Designing a minibinder against a Cellulomonas polyketide cyclase family protein

The target is a polyketide cyclase/dehydrase/lipid transport protein from an unclassified Cellulomonas. The site spans several strands, their neighbouring loops and parts of helices, offering both nonpolar side chains and exposed backbone.

Target sequence: MTLSMGTARWYEKLESRWGARQNPVAPPAPDLSPIQTHAARDVAASRADVWAAYTTHGCDDEAGWCQHIVGAPTSGVGARHVHLGEEAPPYGLRTVVYVEVVAQQEGHWITLQAHAGAWDHEETWQFTDTGDGRTTVTITGRHRRPHLPERSDVLRSTLHQVALTALDGLADRVEGRA

Starting binder, with 68 residues and three helices: GILFFYDDKEYTVENLVSVAYYVAKATDSKKMIRKIVKVILKQLEKIDDEKLVDKAVKELQKILKKKS

The two are predicted to dock like this:
């Protein structure tokens, strides 16, 4: 595909901010250190049941819009989707995020990369048997924000709460009986 | 779900346009690309900065034109 000069300028501007820094092992630019998050929860269900709930409940039209990328797998490594989230302050916009499954070991862990322009995110979900039919689910994340370094502690706390909410939602789906 | 904060108009507009660009690189489906651009245009309507929005709309139009 040959890009027009105008389209190439927008793409090049965004890639210039993130293209050389999308490698998570690369040293961060000054004032742009990745924000790291870690959240875990014990779930009263087997690892197989928790994995199934995670992978089969991925749809989506609950509060947000999600569409698998046409021509890509819908599950497993290489699966891609676009996610439209809840309205968020300050502008009442819905987040629009491009997501790809980049690695997994079925039943055990899955790594996602998400892109929203100059914002990059990678997270791994791990599912570990802890005995007695229970599972520990762990989310680890790396978040790169190139232009808001002074808000890193607030952002880390917010991203941590998002991860905890996601863990609670998964636990509710597997443990939930009304 | 993955949640991103949008607290800077210019950054927000750049993010919205970039998603269209990622989708256009990831698929040959003109229908999907048009659908994503339509969703993004609806979000841009909420941004109170006409010059910035006009610039973004022109970039989105270029993406659509290249797929025609």
């Amino acid at each position: 595909m040959t890009l027009s000069m105008g389209t190439a300028r927008w793409y090049e501007k965004l890639e210039s901010r993130w293209g050389a820094r999308q490698n998570p092992v690369a040293p961060p630019a000054p004032d742009l250190s990745p924000i790291q998050t870690h959240a875990a929860r014990d779930v009263a269900a087997s690892r197989a049941d928790v994995w199934a709930a995670y992978t089969t409940h991925g749809c989506d039209d609950e509060a947000g819009w999600c569409q698998h990328i046409v021509g890509a797998p819908t599950s497993g490594v290489g699966a891609r989707h676009v996610h439209l989230g809840e309205e968020a302050p300050p502008y009442g916009l819905r987040t629009v995020v491009y997501v790809e499954v980049v690695a997994q070991q079925e039943g055990h862990w899955i790594t996602l990369q998400a892109h929203a322009g100059a914002w990059d995110h990678e997270e791994t979900w791990q599912f570990t048997d802890t005995g007695d039919g229970r599972t520990t689910v762990t989310i680890t994340g790396r978040h790169r924000r190139p232009h808001l370094p002074e808000r890193s502690d607030v952002l880390r706390s917010t991203l941590h709460q998002v991860a905890l909410t996601a863990l609670d939602g998964l636990a509710d789906r597997v443990e939930g009986r009304a | 779900g993955i949640l991103f904060f949008y607290d800077d108009k210019e950054y927000t507009v750049e993010n919205l346009v970039s998603v269209a660009y990622y989708v256009a690189k990831a698929t040959d489906s003109k229908k999907m690309i048009r659908k994503i651009v339509k969703v993004i245009l609806k979000q841009l309507e909420k941004i109170d900065d006409e010059k910035l929005v006009d610039k973004a709309v022109k970039e989105l139009q270029k993406i659509l034109k290249k797929k025609s």

All structures and binding effects described here are computed, and none is measured. Each candidate is made from the working design, the best so far, and its changes carry forward only if it takes that design's place.

What's the verdict on Y6->F? Neutral, with predicted binding about the same. The binder's loop residue Y6 rests against target T95, and phenylalanine does likewise. The two differ only by a hydroxyl, which seems dispensable in this pose.

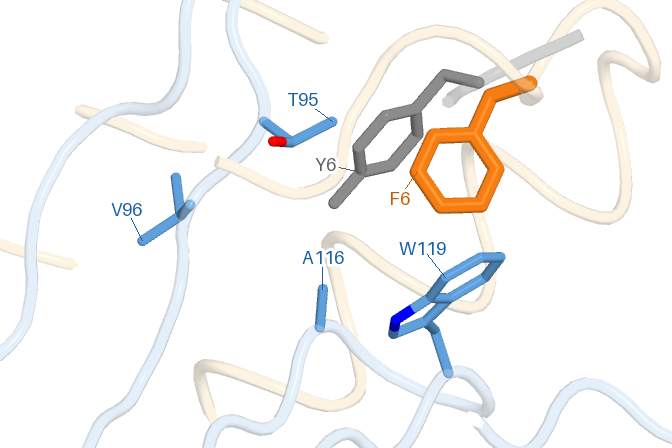
Y6->F near target T95, V96, A116 and W119, with the old side chain gray, the new one orange and target residues blue. In every panel, a dashed line is a polar contact in that particular model; only those that persist from model to model count as bonds in the text.

How does the candidate with D7->L and D8->V stack up against the working design? Roughly level in predicted binding. Two acidic loop residues become nonpolar. Binder position 7 gives up target P90 and only grazes Y91, while position 8 trades faint contacts with target Y91 and H147 for one with L148. The binder shifts, but neither new side chain appears buried enough to help.

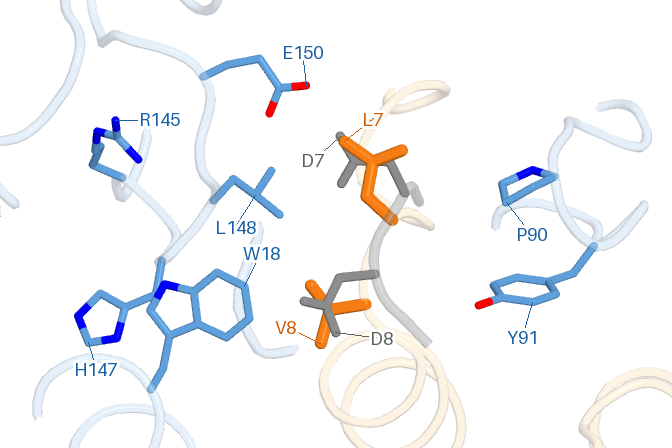
D7->L and D8->V, with target residues including P90, Y91, H147 and L148.

Could K62->L give the binder a tighter hold? No, the modelled hold stays similar. In the third helix, K62 lies against target G6 and T7, whereas leucine finds no lasting partner. The binder moves and sheds contacts with target L93, T95 and T158 too, suggesting that the starting interface tolerates some rearrangement.

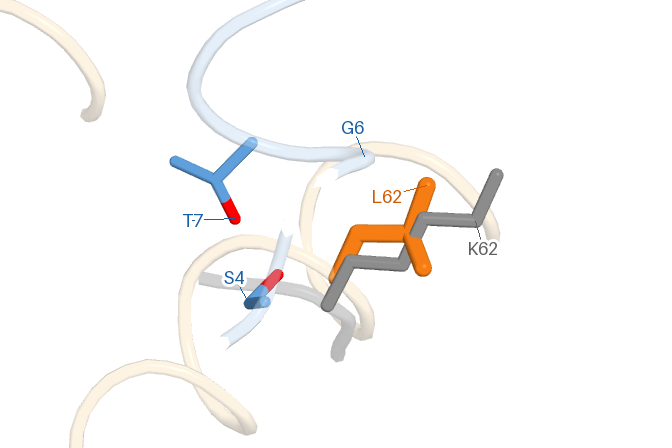
K62->L, with target S4, G6 and T7.

Do S18->L and K35->D improve binding? No, the prediction is roughly neutral. In the first helix, S18 touches target L14 and hydrogen-bonds to the G117 backbone, while leucine, lacking a hydroxyl, simply leans on G117. In the second helix, position 35 exchanges packing against target W65 and Q67 for a hydrogen bond to Q67. Gains and losses may cancel.

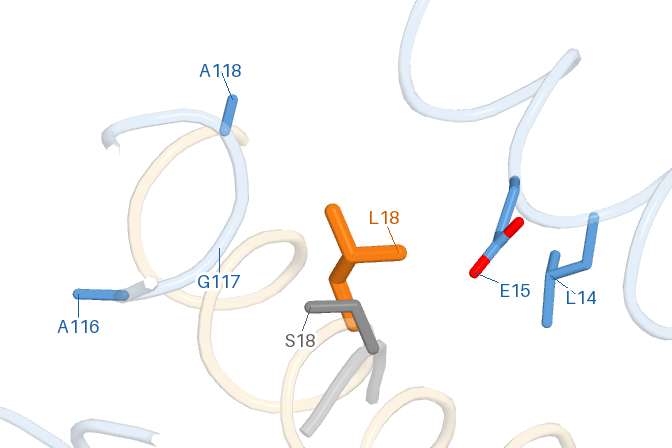
S18->L, with target L14, E15, A116, G117 and A118.

What's the verdict on D8->V with V39->A? Unfavourable, with weaker predicted binding. Binder position 8 loses its light touch on target Y91 and H147, and shortening V39 in the second helix removes a slight contact with target L84. Since D8->V was tolerated in another pairing, suspicion falls on the smaller alanine, though it is not tested alone.

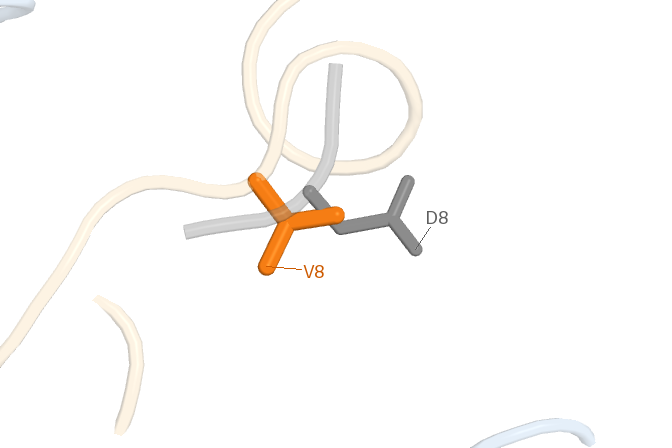
D8->V, with the old binder laid onto the new pose and no target residue near enough to draw.

How does the candidate with K35->Q and E59->Q compare with the working design? About level in computed binding. Binder K35 lies against target W65 and Q67, but glutamine only brushes Q67. In the third helix, position 59 loses target W10. Neither original contact seems essential, although new packing between binder V23 and target V82 may compensate.

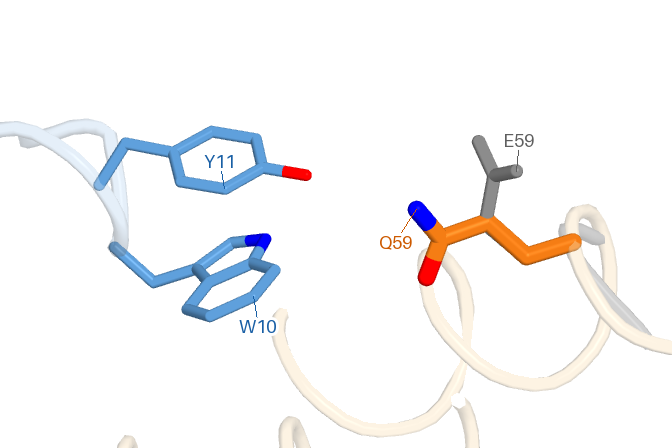
E59->Q, with target W10 and Y11 and the old binder laid onto the new pose.

Could V17->N and A26->P tighten the hold? No, a far looser hold is predicted. In the first helix, V17 meets target W10 and A26 meets target Y98. The candidate cannot be placed reliably, so its contacts are unknown. Proline lacks the backbone hydrogen used in helical bonding, and asparagine makes a nonpolar contact polar, so either could be responsible.

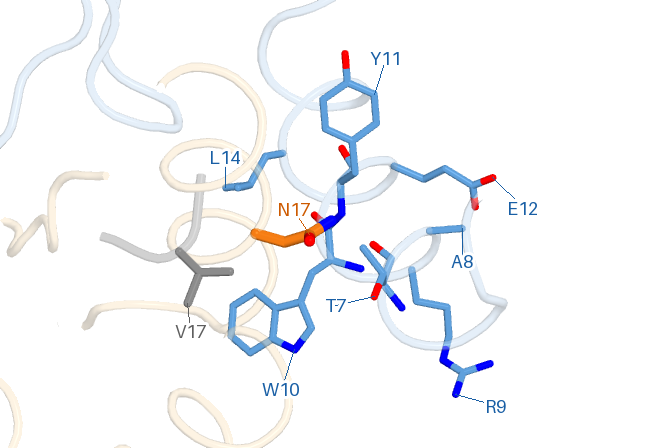
V17->N laid onto the earlier design's pose, with target residues including W10, Y11 and L14.

Does K25->E improve binding? Yes, predicted binding improves, and this becomes the working design. K25, in the first helix, forms a salt bridge with target E15, while glutamate has no steady partner. Binder S18 also loses its hydrogen bond to target G117, so the contacts do not explain the gain. One possibility is that an acid better suits this lysine-rich binder.

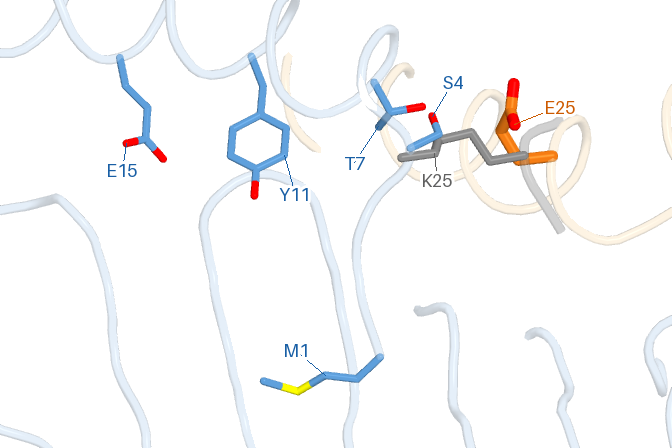
K25->E, with target M1, S4, T7, Y11 and E15.

What's the verdict on L3->F with V23->N? Strongly unfavourable, with much weaker predicted binding. In the opening loop, L3 grazes target V162, whereas phenylalanine settles against T95, A116 and W119 as the binder shifts. In the first helix, V23 packs against target I69, but asparagine only skims V82, V96 and Y98. A polar amide probably suits that nonpolar patch poorly, though the new ring may also displace the binder.

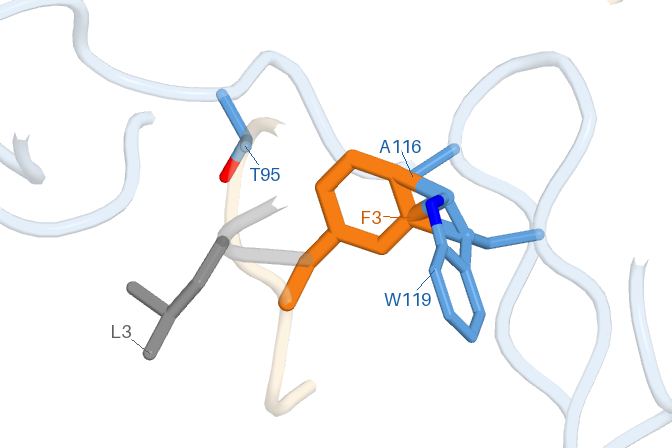
L3->F, with target T95, A116 and W119 and the old binder laid onto the new pose.

How does the candidate with Y21->D and M32->E stack up? Far behind the working design in predicted binding. Position 21, in the first helix, swaps a faint contact with target T7 for one with W10. In the second helix, M32 spans target Q67, H68, I69 and V70, while glutamate keeps I69 and V70 and hydrogen-bonds to the V70 backbone. Burying a charge may cost more than that bond returns, and aspartate may also destabilize the first helix.

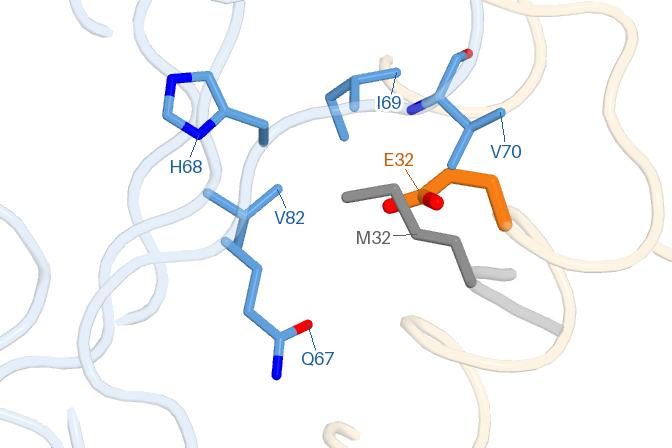
M32->E, with target Q67, H68, I69, V70 and V82.

Could N15->E and E59->R give a tighter hold? No, the expected hold is far looser, and no reliable bound arrangement emerges. Binder E59 has no steady contact in the working design. N15, in the first helix, sits against target A116 and G117 and hydrogen-bonds to the A118 backbone. Glutamate's charged side chain cannot donate a hydrogen bond, making it a plausible cause, although arginine may contribute.

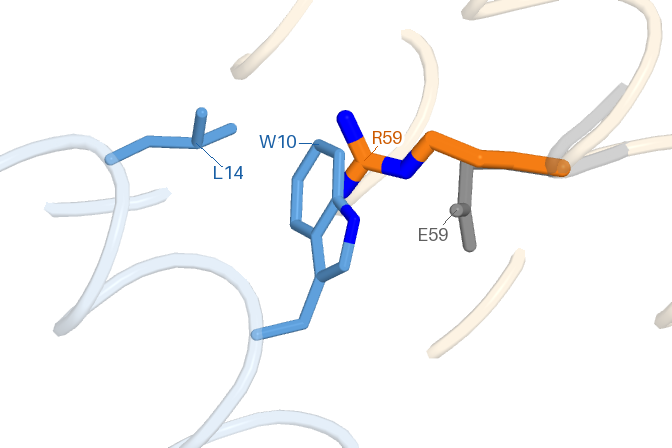
E59->R laid onto the earlier design's pose, with target W10 and L14.

Do K9->R and M32->F improve binding? No, they are computed to be roughly neutral. At the start of the first helix, arginine keeps lysine's contact with target Y91 and adds a backbone hydrogen bond to it. Phenylalanine covers the same target stretch as methionine, Q67 through V70, suggesting that position 32 accepts different large nonpolar side chains.

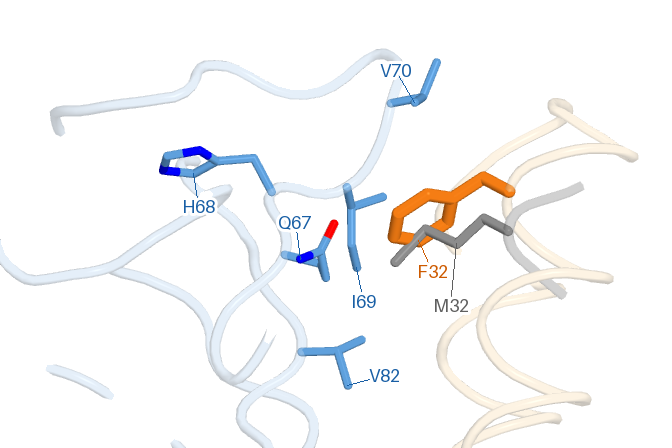
M32->F, with target Q67, H68, I69, V70 and V82.

What's the verdict on F4->Y with T12->Y? Favourable: predicted binding improves, and both join K25->E in the working design. Loop position 4 moves from target W119 to R145 while keeping L155. In the first helix, T12 meets only target L93, but the longer tyrosine also reaches R94 and hydrogen-bonds to its backbone. That reach may help, but the credit cannot be divided between the changes.

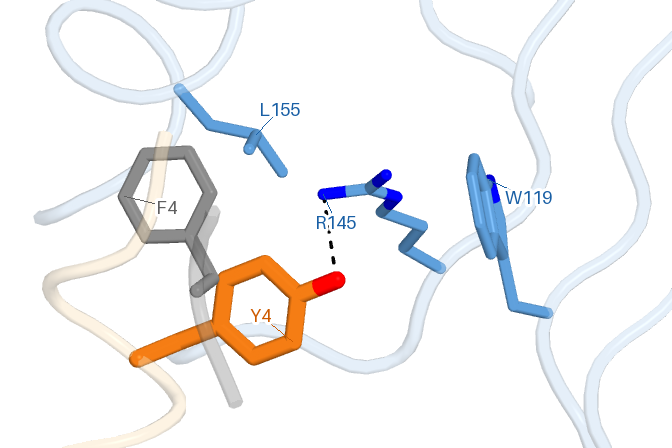
F4->Y, with target W119, R145 and L155.

How does the candidate with G1->S and K65->A measure up? Roughly level with the working design in modelled binding. The binder's first residue trades a glancing contact with target T158 for one with A88. Position 65, in the third helix, has no lasting contact before or after. Both seem peripheral.

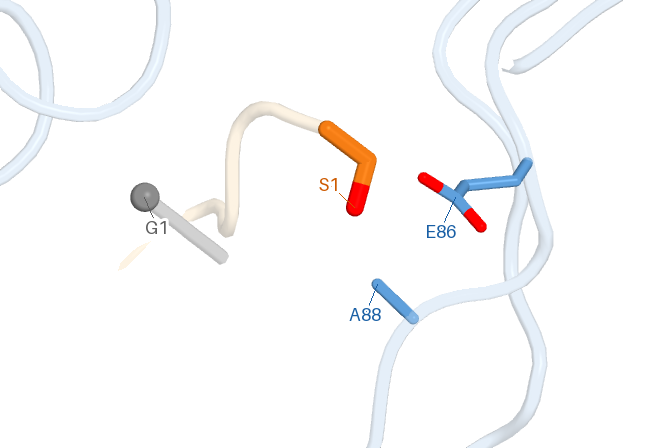
G1->S, with target E86 and A88 and the old binder laid onto the new pose.

Could D8->N and Q43->E strengthen the hold? No, the predicted hold stays similar. Binder position 8 loses only faint contacts with target W18 and R21. In the second helix, glutamate preserves glutamine's packing against target R94 and a hydrogen bond to its backbone, probably because the two side chains are so alike in shape.

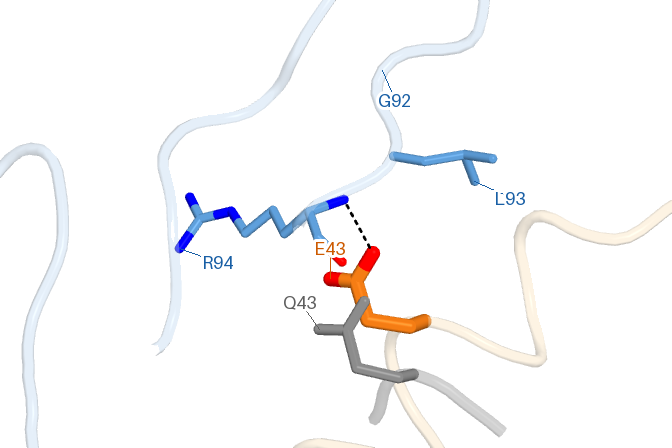
Q43->E, with target G92, L93 and R94.

Does T27->F improve binding? No, it makes predicted binding worse. T27, in the loop between the first two helices, hydrogen-bonds to the backbone of target V70. Phenylalanine loses that bond and lies against target G71 and R80. As the binder shifts, its V23 leaves target I69 and its S29 leaves V70. The new contacts apparently cannot replace the fit around a small polar residue.

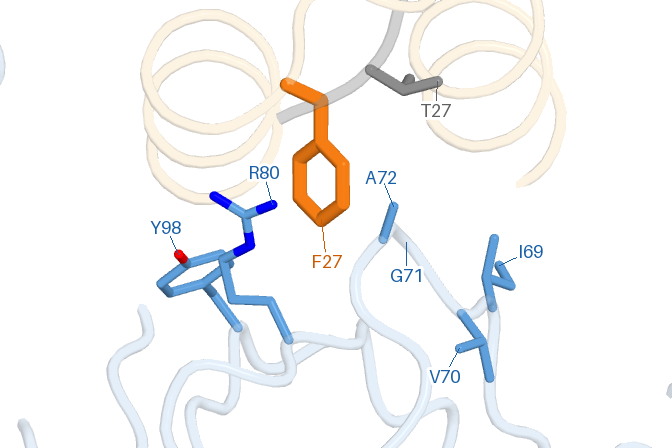
T27->F, with target residues including I69, V70, G71 and R80.

What's the verdict on L3->V with L16->Y? Favourable, with stronger predicted binding, so both enter the working design. Binder L3 has no steady contact here, and valine only brushes target W119 and V162. In the first helix, tyrosine keeps L16's contact with target V96, adds T95 and hydrogen-bonds to the R94 backbone, while binder Y12 loses its own bond there. Binder Y4 also gains packing and a backbone hydrogen bond with target T95. A closer fit along this stretch may explain the pair's advantage.

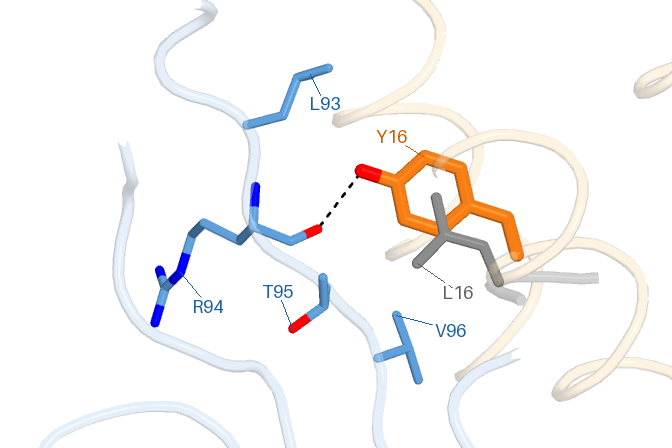
L16->Y, with target L93, R94, T95 and V96.

How does the candidate with D8->N and N15->L stack up against the working design? Behind it in predicted binding. Binder position 8 grazes target Y91 either way. N15 now touches target T95 and A116 and hydrogen-bonds to the backbones of V96 and A116, whereas leucine packs there without those bonds. Binder Y4 also loses its bond to target T95. Since D8->N was tolerated in another pairing, the missing amide at position 15 is the likelier cause.

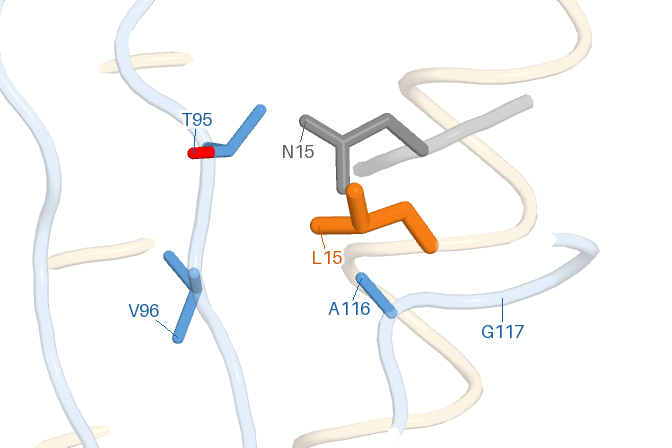
N15->L, with target T95, V96, A116 and G117.

The best design overall carries L3->V, F4->Y, T12->Y, L16->Y and K25->E. Its predicted binding is far better than the starting binder's, and its interface is modelled with confidence.

Final sequence: GIVYFYDDKEYYVENYVSVAYYVAEATDSKKMIRKIVKVILKQLEKIDDEKLVDKAVKELQKILKKKS

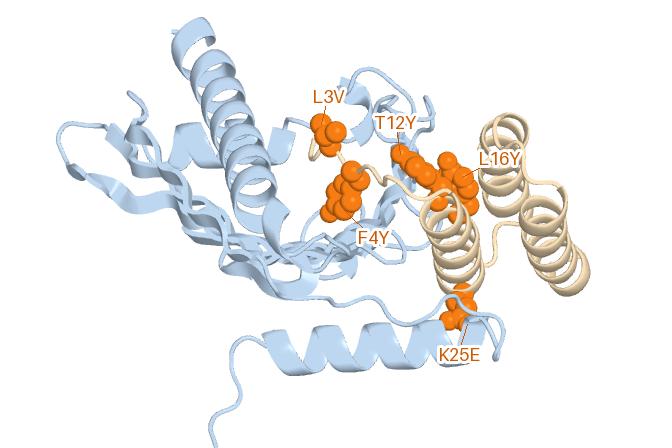
The whole final complex, with the target pale blue, the binder pale orange and side chains that differ from the start as orange spheres.

For this target, the predictions favour nonpolar packing combined with hydrogen bonds to exposed backbone, and tyrosine can supply both. Binder Y4 lies among target T95, V97, A114, A116, W119 and H121, while binder Y12 covers target Y91, L93 and T95, and binder Y16 bonds to the target's R94 backbone. These tyrosines arrive in paired changes, so their separate worth is uncertain. Against the target patch around I69, V70 and V82, the predictions favour nonpolar binder residues: valine at 23 and methionine or phenylalanine at 32. Target backbone appears well served by asparagine at binder position 15, threonine at 27, and glutamine or glutamate at 43. Glutamate is preferred to lysine at 25, for reasons the contacts leave open.

The predictions argue against a bulky ring at binder position 27. With less certainty, because the evidence comes from pairs, they also discourage replacing N15, placing polar or charged groups at 17, 23 or 32, shrinking V39, and putting aspartate at 21 or proline at 26 in the first helix.